Researcher: The target is a DUF4145 domain-containing protein: MRSAQNTGSRGVFGDMASLLKHLPHHQEPTALILLKGHLLVEELLRGYIDRKLPNPTAFKHDQFLFAKILMLCRALTPPNVKSWAFDAAKKLNDVRNEIAHELDSPKVKSKLENFISLVEQHAKKSVFPPKERGEARLYMAISDLHNELVHVLHAKES

The starting minibinder is: MEEIIKEMEKVLEEIEKTKGKEVAKDLKYFLFNPPLFNLVFGNEEEAKEARKIKIERLKKLKNQ

This is the structural model for those sequences.
């Protein structure tokens, strides 16, 4: 087991605290899962940039938000490496941004389902049967996305 | 429960051997995030089922 995780310390607490201030009480578990999952995906993407760029400090990736980081990761990935992961990561970010923009937005529910269903389609296994287990579906969708990104972002050029 | 965790660790060791230390490290980072997992799976039976699903997903990744 790794003795220390540095991937969550930069800006994470501030973003989380700000979003939590505005969450309706009844939406807190879903928002927490989304924010923590989004953070874990973001850290994976930023680590990829650090590995792939010859001089990553010149880019200063911590000055860019998730959308730009994702775009660069996609650009650094060879075109023969095909995966649903980048589209799913974009949809995950869309949900996270919608919550940050308007906590009670009616769009949150539809964007959340859009993200989850995309991942479930490609993972080819239903995680849990009932709709009332939305938190479990979200968690597993983020977990499956993270796994696919690890696979894609460590793929070797052919 | 302990058998399930041991199986998960065994699959991660196999992944480390075939795909490299950094792949396994990144997978472990999400996999062993207890605060997030426990937020979702408070019921022991659900937690066992969720871990079984995660093991199946790791085995699939191992064979890619």
């Amino acid at each position: 087991m790794r003795s220390a995780q540095n991937t969550g310390s930069r800006g994470v607490f501030g973003d989380m605290a700000s979003l939590l201030k505005h969450l309706p009480h009844h939406q807190e578990p879903t928002a927490l899962i989304l924010l923590k999952g989004h953070l874990l995906v973001e850290e994976l993407l930023r680590g990829y940039i650090d590995r792939k760029l010859p001089n990553p400090t010149a880019f200063k990736h911590d000055q860019f938000l998730f959308a730009k980081i994702l775009m660069l990761c996609r650009a650094l990935t060879p075109p023969n490496v095909k995966s649903w992961a980048f589209d799913a990561a974009k949809k995950l970010n869309d949900v996270r941004n919608e919550i940050a923009h308007e906590l009670d937005s009616p769009k949150v529910k539809s964007k959340l389902e859009n993200f989850i269903s995309l991942v479930e389609q490609h993972a080819k296994k239903s995680v849990f049967p009932p709709k009332e287990r939305g938190e479990a579906r979200l968690y597993m969708a983020i977990s499956d996305l993270h796994n696919e990104l690890v696979h894609v972002l460590h793929a070797k050029e052919s | 429960m302990e058998e399930i965790i041991k199986e998960m660790e065994k699959v991660l060791e196999e992944i480390e051997k075939t795909k490299g230390k950094e792949v396994a490290k990144d997978l472990k980072y999400f996999l062993f995030n207890p605060p997030l997992f426990n937020l979702v799976f408070g019921n022991e039976e659900e937690a066992k089922e969720a871990r079984k699903i995660k093991i199946e997903r790791l085995k699939k990744l191992k064979n890619q």

Modeller: All structures and binding effects here are computed predictions, not measurements.

Researcher: Does L36F+E46A raise binding?

Modeller: It doesn't; predicted binding drops sharply. In the parent sequence, binder Leu36 nestles against target Ile33, Lys36 and Tyr139, while binder Glu46 forms a salt bridge with target Arg133. The mutant has no reliable pose. Phenylalanine may crowd its site, and alanine cannot pair with arginine.

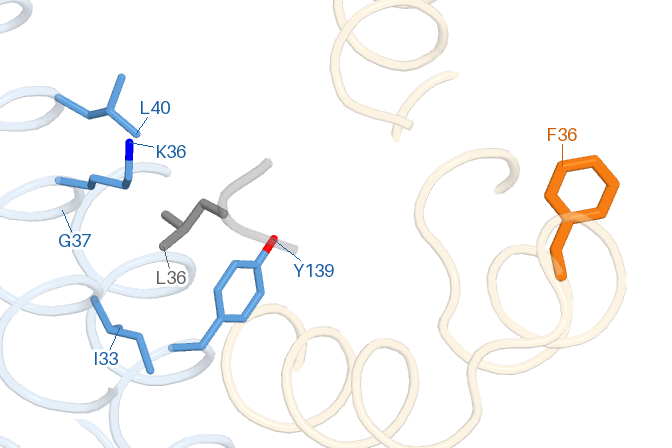
L36F overlaid on the parent pose, with the old side chain gray, the new one orange, and target residues including Ile33, Lys36 and Tyr139 blue. Dashes in these pictures mark polar contacts in a single prediction; the description keeps to bonds found in a majority of the models.

Researcher: If V23Y+K54Y were built, would it beat the parent sequence?

Modeller: Probably not; it is expected to fall short. Binder Tyr23 keeps valine's contacts with target Val150 and His154 and hydrogen-bonds to His151, which loses its bond to binder Gln64. Binder Tyr54 bonds to target Ser143 but gives up lysine's hold on Tyr139. The new bonds apparently don't repay the losses.

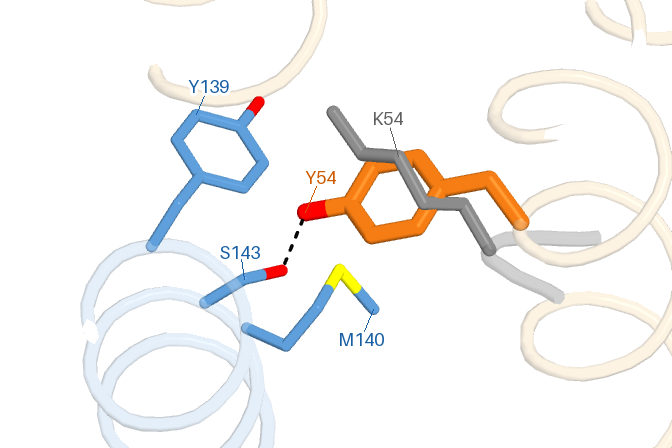
K54Y beside target Tyr139, Met140 and Ser143.

Researcher: Can K25P+K54I out-bind the parent sequence?

Modeller: No, it is predicted to fall far short, with no dependable placement. Replacing binder Lys25 removes a like charge near target Arg2, but proline may break the helix. Isoleucine also cannot make binder Lys54's hydrogen bond to target Tyr139.

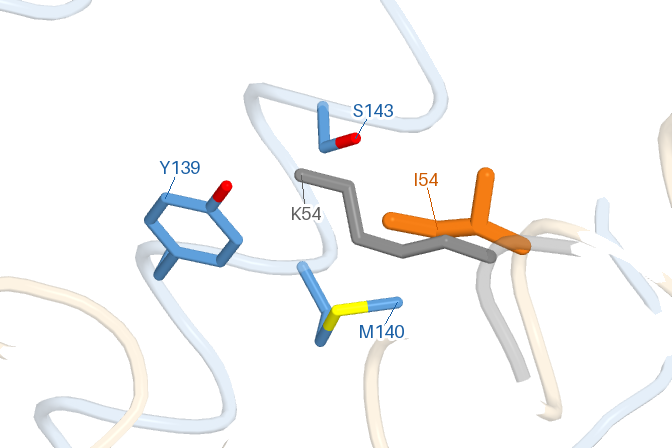
K54I on the parent pose, near target Tyr139, Met140 and Ser143.

Researcher: Evaluate L27H+V40Y: better binder, worse, or equivalent?

Modeller: Much worse, as modelled. Binder His27 touches target Asn147 and Val150 as leucine does. Binder Tyr40 retains target Ile33 and Tyr139 but loses Ala136 and the backbone hydrogen bond to Arg133. The binder shifts, and its Lys54 stops bonding to target Tyr139. Tyrosine may be too bulky here.

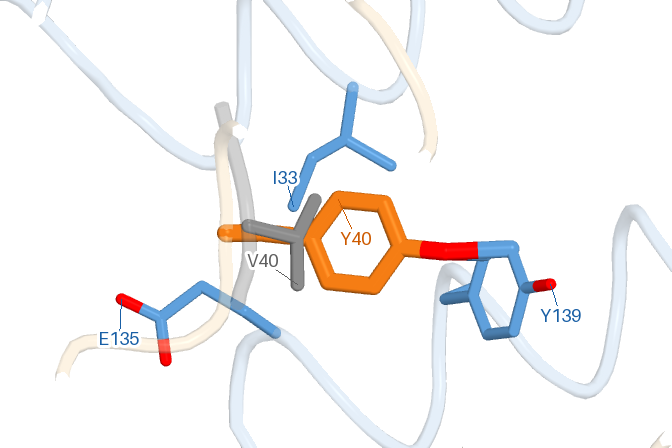
V40Y near target Ile33, Glu135 and Tyr139, with the old binder overlaid on the new pose.

Researcher: Is F30A+F37Y favourable or unfavourable for binding?

Modeller: Strongly unfavourable in the prediction, which yields no trustworthy complex. Binder Phe30 normally lies among target Leu40, Tyr139, Ile142, Ser143 and His146, a space alanine would probably leave hollow. Binder Phe37 rests on target Tyr139, and the effect of its added hydroxyl can't be separated out.

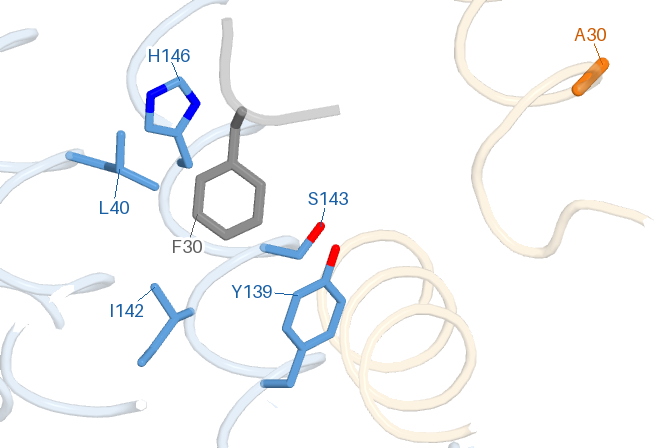
F30A on the parent pose, among target Leu40, Tyr139, Ile142, Ser143 and His146.

Researcher: Say whether V40A+K60E raises binding.

Modeller: It does in the prediction, and this mutant becomes the parent sequence. Binder Ala40 gives up target Ile33 and Ala136 but keeps Tyr139 and the backbone bond to Arg133, while binder Leu39 gains target Lys36. Binder Lys60 only grazes target Ala123, and Glu60 finds no lasting partner. The smaller alanine may let its helix settle closer, though either mutation could be responsible.

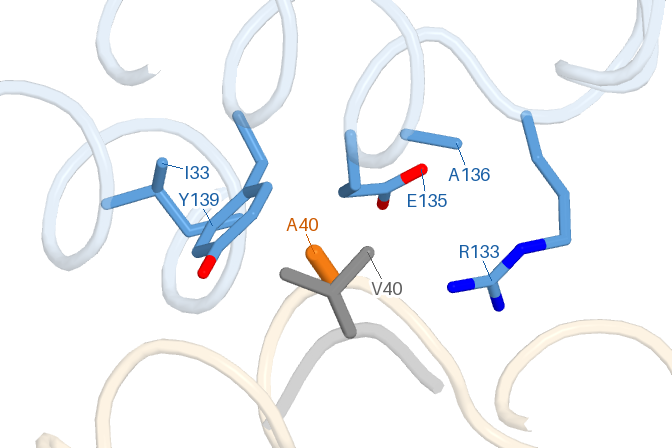
V40A near target Ile33, Arg133, Ala136 and Tyr139.

Researcher: Would D26E+E46P, once built, beat this new parent sequence?

Modeller: Probably not; its computed binding is far weaker and its placement uncertain. Binder Asp26 touches target Leu44 and Val150, pairs with Arg51 and hydrogen-bonds to His154, an arrangement the longer glutamate may overshoot. Proline at binder position 46 removes the charge facing target Arg133 and could distort the helix.

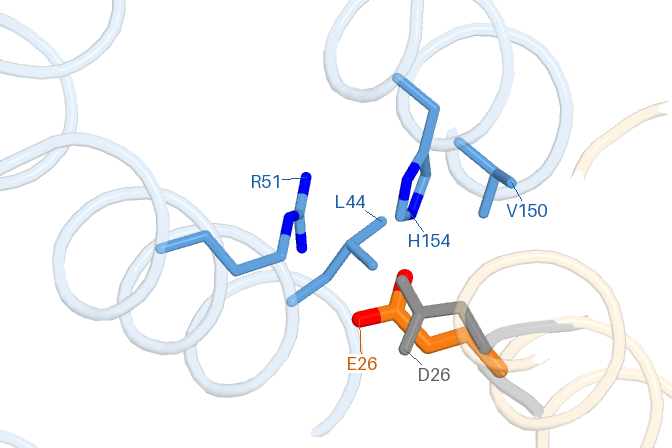
D26E on the parent pose, beside target Leu44, Arg51, Val150 and His154.

Researcher: Can E45Q+I53K bind more tightly than the parent sequence?

Modeller: No, it is modelled as far weaker, without a settled pose. Binder Glu45 has no steady partner, but binder Ile53 leans on target Phe128. Putting a charge into that hydrophobic contact seems the likelier problem.

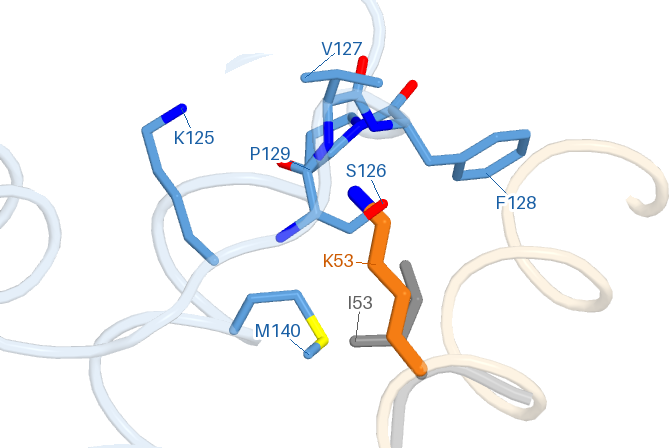
I53K on the parent pose, near target Lys125, Phe128 and Met140.

Researcher: Is F41I+I53V a better, worse or equivalent binder?

Modeller: A far worse one by prediction, with no convincing fit. The binder's loop residue Phe41 covers target Ala136, Tyr139 and Met140, and its Ile53 meets target Phe128. Both replacements stay hydrophobic but are smaller, so they may not fill the space.

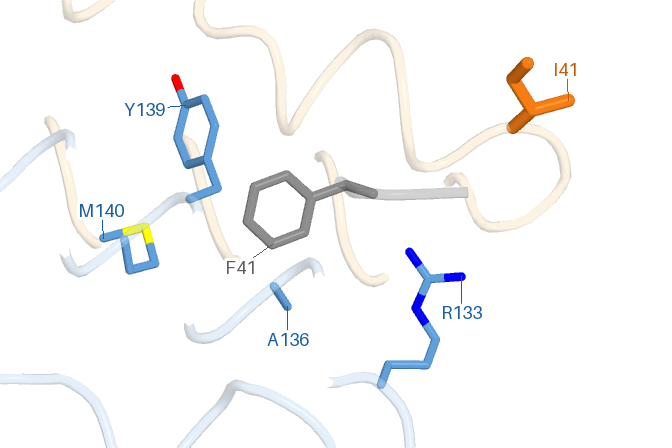
F41I on the parent pose, beside target Ala136, Tyr139 and Met140.

Researcher: State whether F41I+G42E is favourable or unfavourable.

Modeller: Very unfavourable, as computed, and the pose is unresolved. The binder loses its Phe41 ring from the same hydrophobic patch. Its Gly42 has no stable target contact, though glutamate could alter the loop's shape. Both F41I mutants fare badly, which implicates the ring without isolating it.

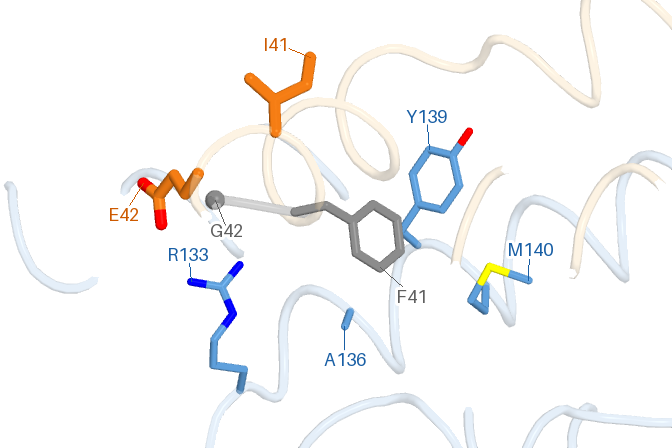
F41I+G42E on the parent pose, near target Arg133, Ala136, Tyr139 and Met140.

Researcher: Does E45W+K54R strengthen binding?

Modeller: It doesn't; predicted binding falls steeply, leaving no clear docking position. Arginine keeps binder Lys54's charge, but its broader tip may not reproduce the fit and hydrogen bond to target Tyr139. Tryptophan adds a large ring where binder Glu45 has no regular partner.

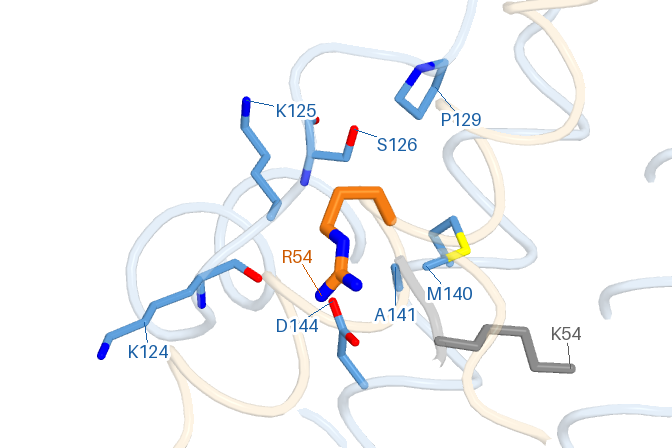
K54R on the parent pose, near target Lys125, Ser126, Met140 and Asp144.

Researcher: Assuming F30Y+L39V were made, would it outdo the parent sequence?

Modeller: Probably not; it is expected to be much weaker and can't be placed reliably. The largely hydrophobic site around binder Phe30 may not accept a hydroxyl. Binder Leu39 spans target Leu32, Ile33 and Lys36, which the shorter valine may not reach.

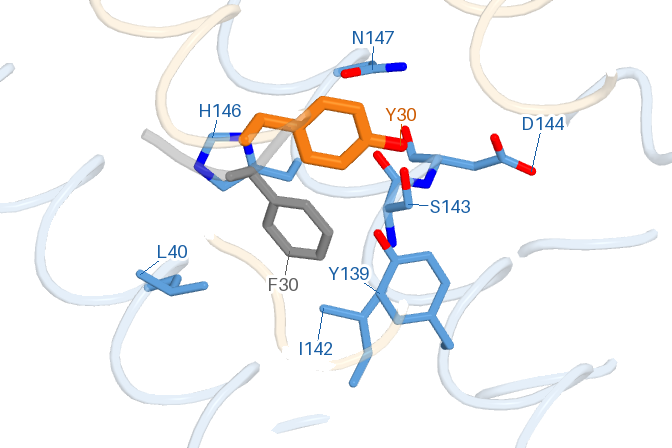
F30Y on the parent pose, among target Leu40, Tyr139, Ile142, Ser143 and His146.

Researcher: Can E46V+A50M out-bind the parent sequence?

Modeller: No, it trails badly in the prediction, and its pose is doubtful. Valine cannot make binder Glu46's salt bridge to target Arg133. Binder Ala50 just brushes target Phe128, and there may be too little room for methionine.

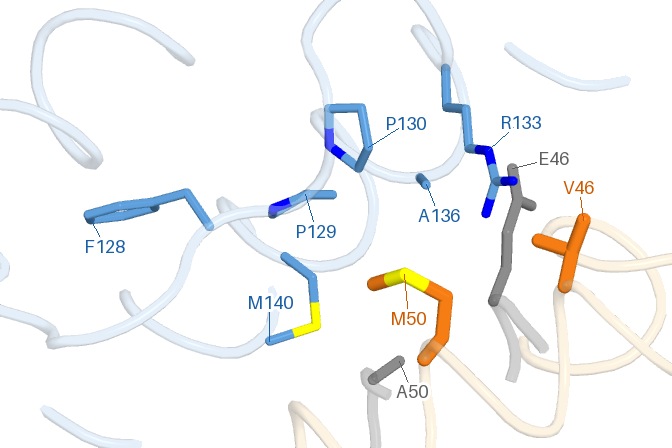
E46V+A50M near target Phe128, Arg133, Ala136 and Met140.

Researcher: Evaluate D26Q+F37M: better, worse or equivalent?

Modeller: Far worse, as modelled, with no well-defined complex. Glutamine lacks the charge with which binder Asp26 engages target Arg51, and methionine removes binder Phe37's aromatic contact with target Tyr139. Either loss could matter.

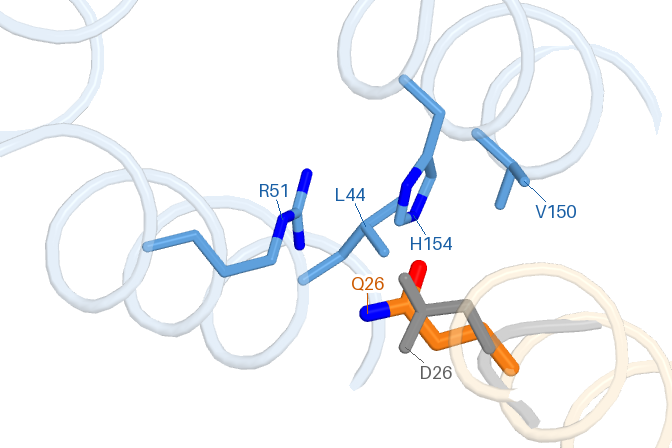
D26Q on the parent pose, beside target Leu44, Arg51, Val150 and His154.

Researcher: Is Y29S+G42P favourable or unfavourable?

Modeller: Strongly favourable for predicted binding, so it becomes the parent sequence. Binder Tyr29 lies against target Leu40 and hydrogen-bonds to Glu43, whereas Ser29 merely skims target Leu40 and His146. Binder Pro42 adds a faint touch on target Arg133, and binder Arg57 gains target Met140. These contacts don't explain so large a gain. Proline might stiffen the loop in a useful shape, but neither mutation appears alone.

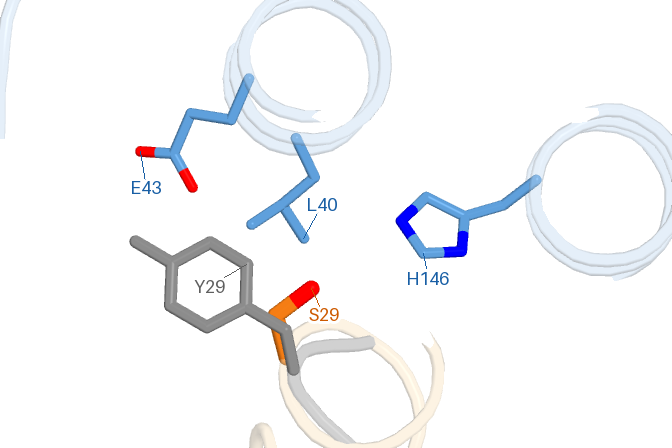
Y29S beside target Leu40, Glu43 and His146.

Researcher: Say whether D26F+E46K raises binding.

Modeller: It doesn't; it lowers predicted binding, and the pose shifts. Binder Phe26 abandons aspartate's partners, including target Arg51 and His154, for Leu40, Ile142, Ser143 and His146. Binder Lys46 pairs with target Glu132 instead of Arg133. The binder's Lys19 and Glu22 gain contacts, while its Val23, Leu27 and Phe30 lose some. The new ring may compete for Phe30's site.

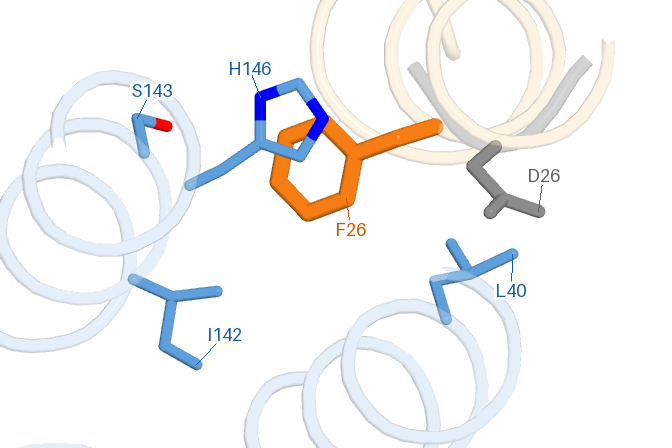
D26F near target Leu40, Ile142, Ser143 and His146, with the old binder overlaid on the new pose.

Researcher: If K28A+R57K were built, would it beat the parent sequence?

Modeller: Probably not; they are predicted to be about even, so the parent sequence stays. Binder position 28 makes no steady contact either way. Binder Lys57 keeps arginine's contact with target Met140 and salt bridge to Asp144, while its hydrogen bond moves from the backbone of target Ser126 to that of Lys124. Target Lys125 loses its contact with position 57 and its salt bridge to binder Glu60, apparently at little net cost.

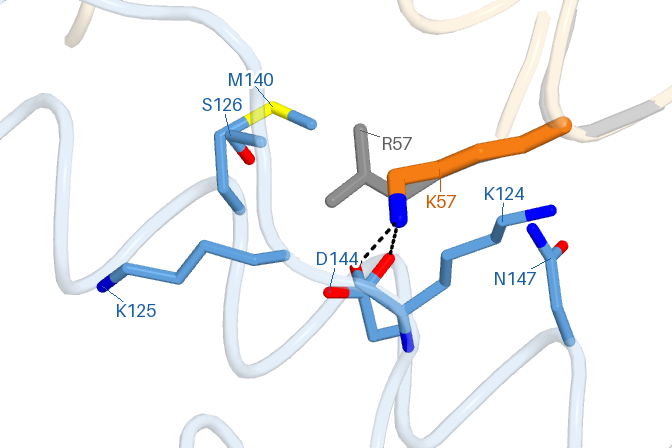
R57K near target Lys124, Lys125, Ser126, Met140 and Asp144.

Researcher: Which design is best overall?

Modeller: The one carrying Y29S+V40A+G42P+K60E, predicted to bind far better than the start, with a confidently modelled interface: MEEIIKEMEKVLEEIEKTKGKEVAKDLKSFLFNPPLFNLAFPNEEEAKEARKIKIERLKELKNQ

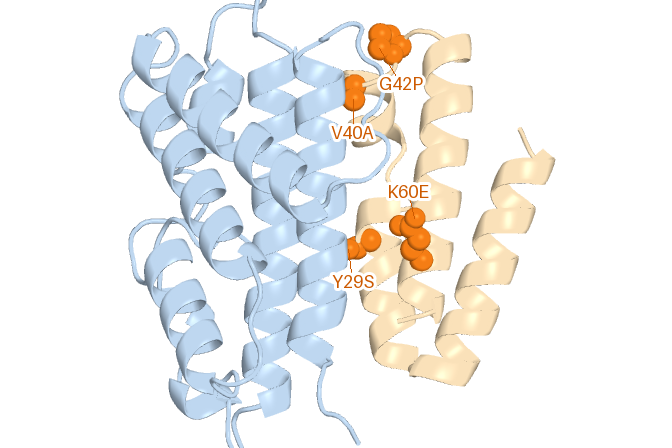
The whole final complex, with the target pale blue, the binder pale orange and the side chains that differ from the start as orange spheres.

Researcher: What does this target want from a binder?

Modeller: The predictions favour a close hydrophobic fit around target Tyr139, supplied by the binder's phenylalanines at 30, 37 and 41, leucine at 36 and a small alanine at 40. Binder Leu39 extends that surface toward target Leu32 and Ile33, and binder Ala50 and Ile53 meet target Phe128.

Around this core they favour matched polar groups: binder Asp26 for target Arg51 and His154, binder Glu46 for target Arg133, binder Lys54 for target Tyr139, and arginine or lysine at binder position 57 for target Asp144. Binder Ser29 and Pro42 are favoured together, despite hardly touching the target.

They argue against resizing the binder's core phenylalanines and leucines, adding bulk at 40 or 50, charging 53, replacing Asp26, Glu46 or Lys54, and putting proline at helical positions 25 or 46. Because every mutant carries paired mutations, each single-position preference remains an inference.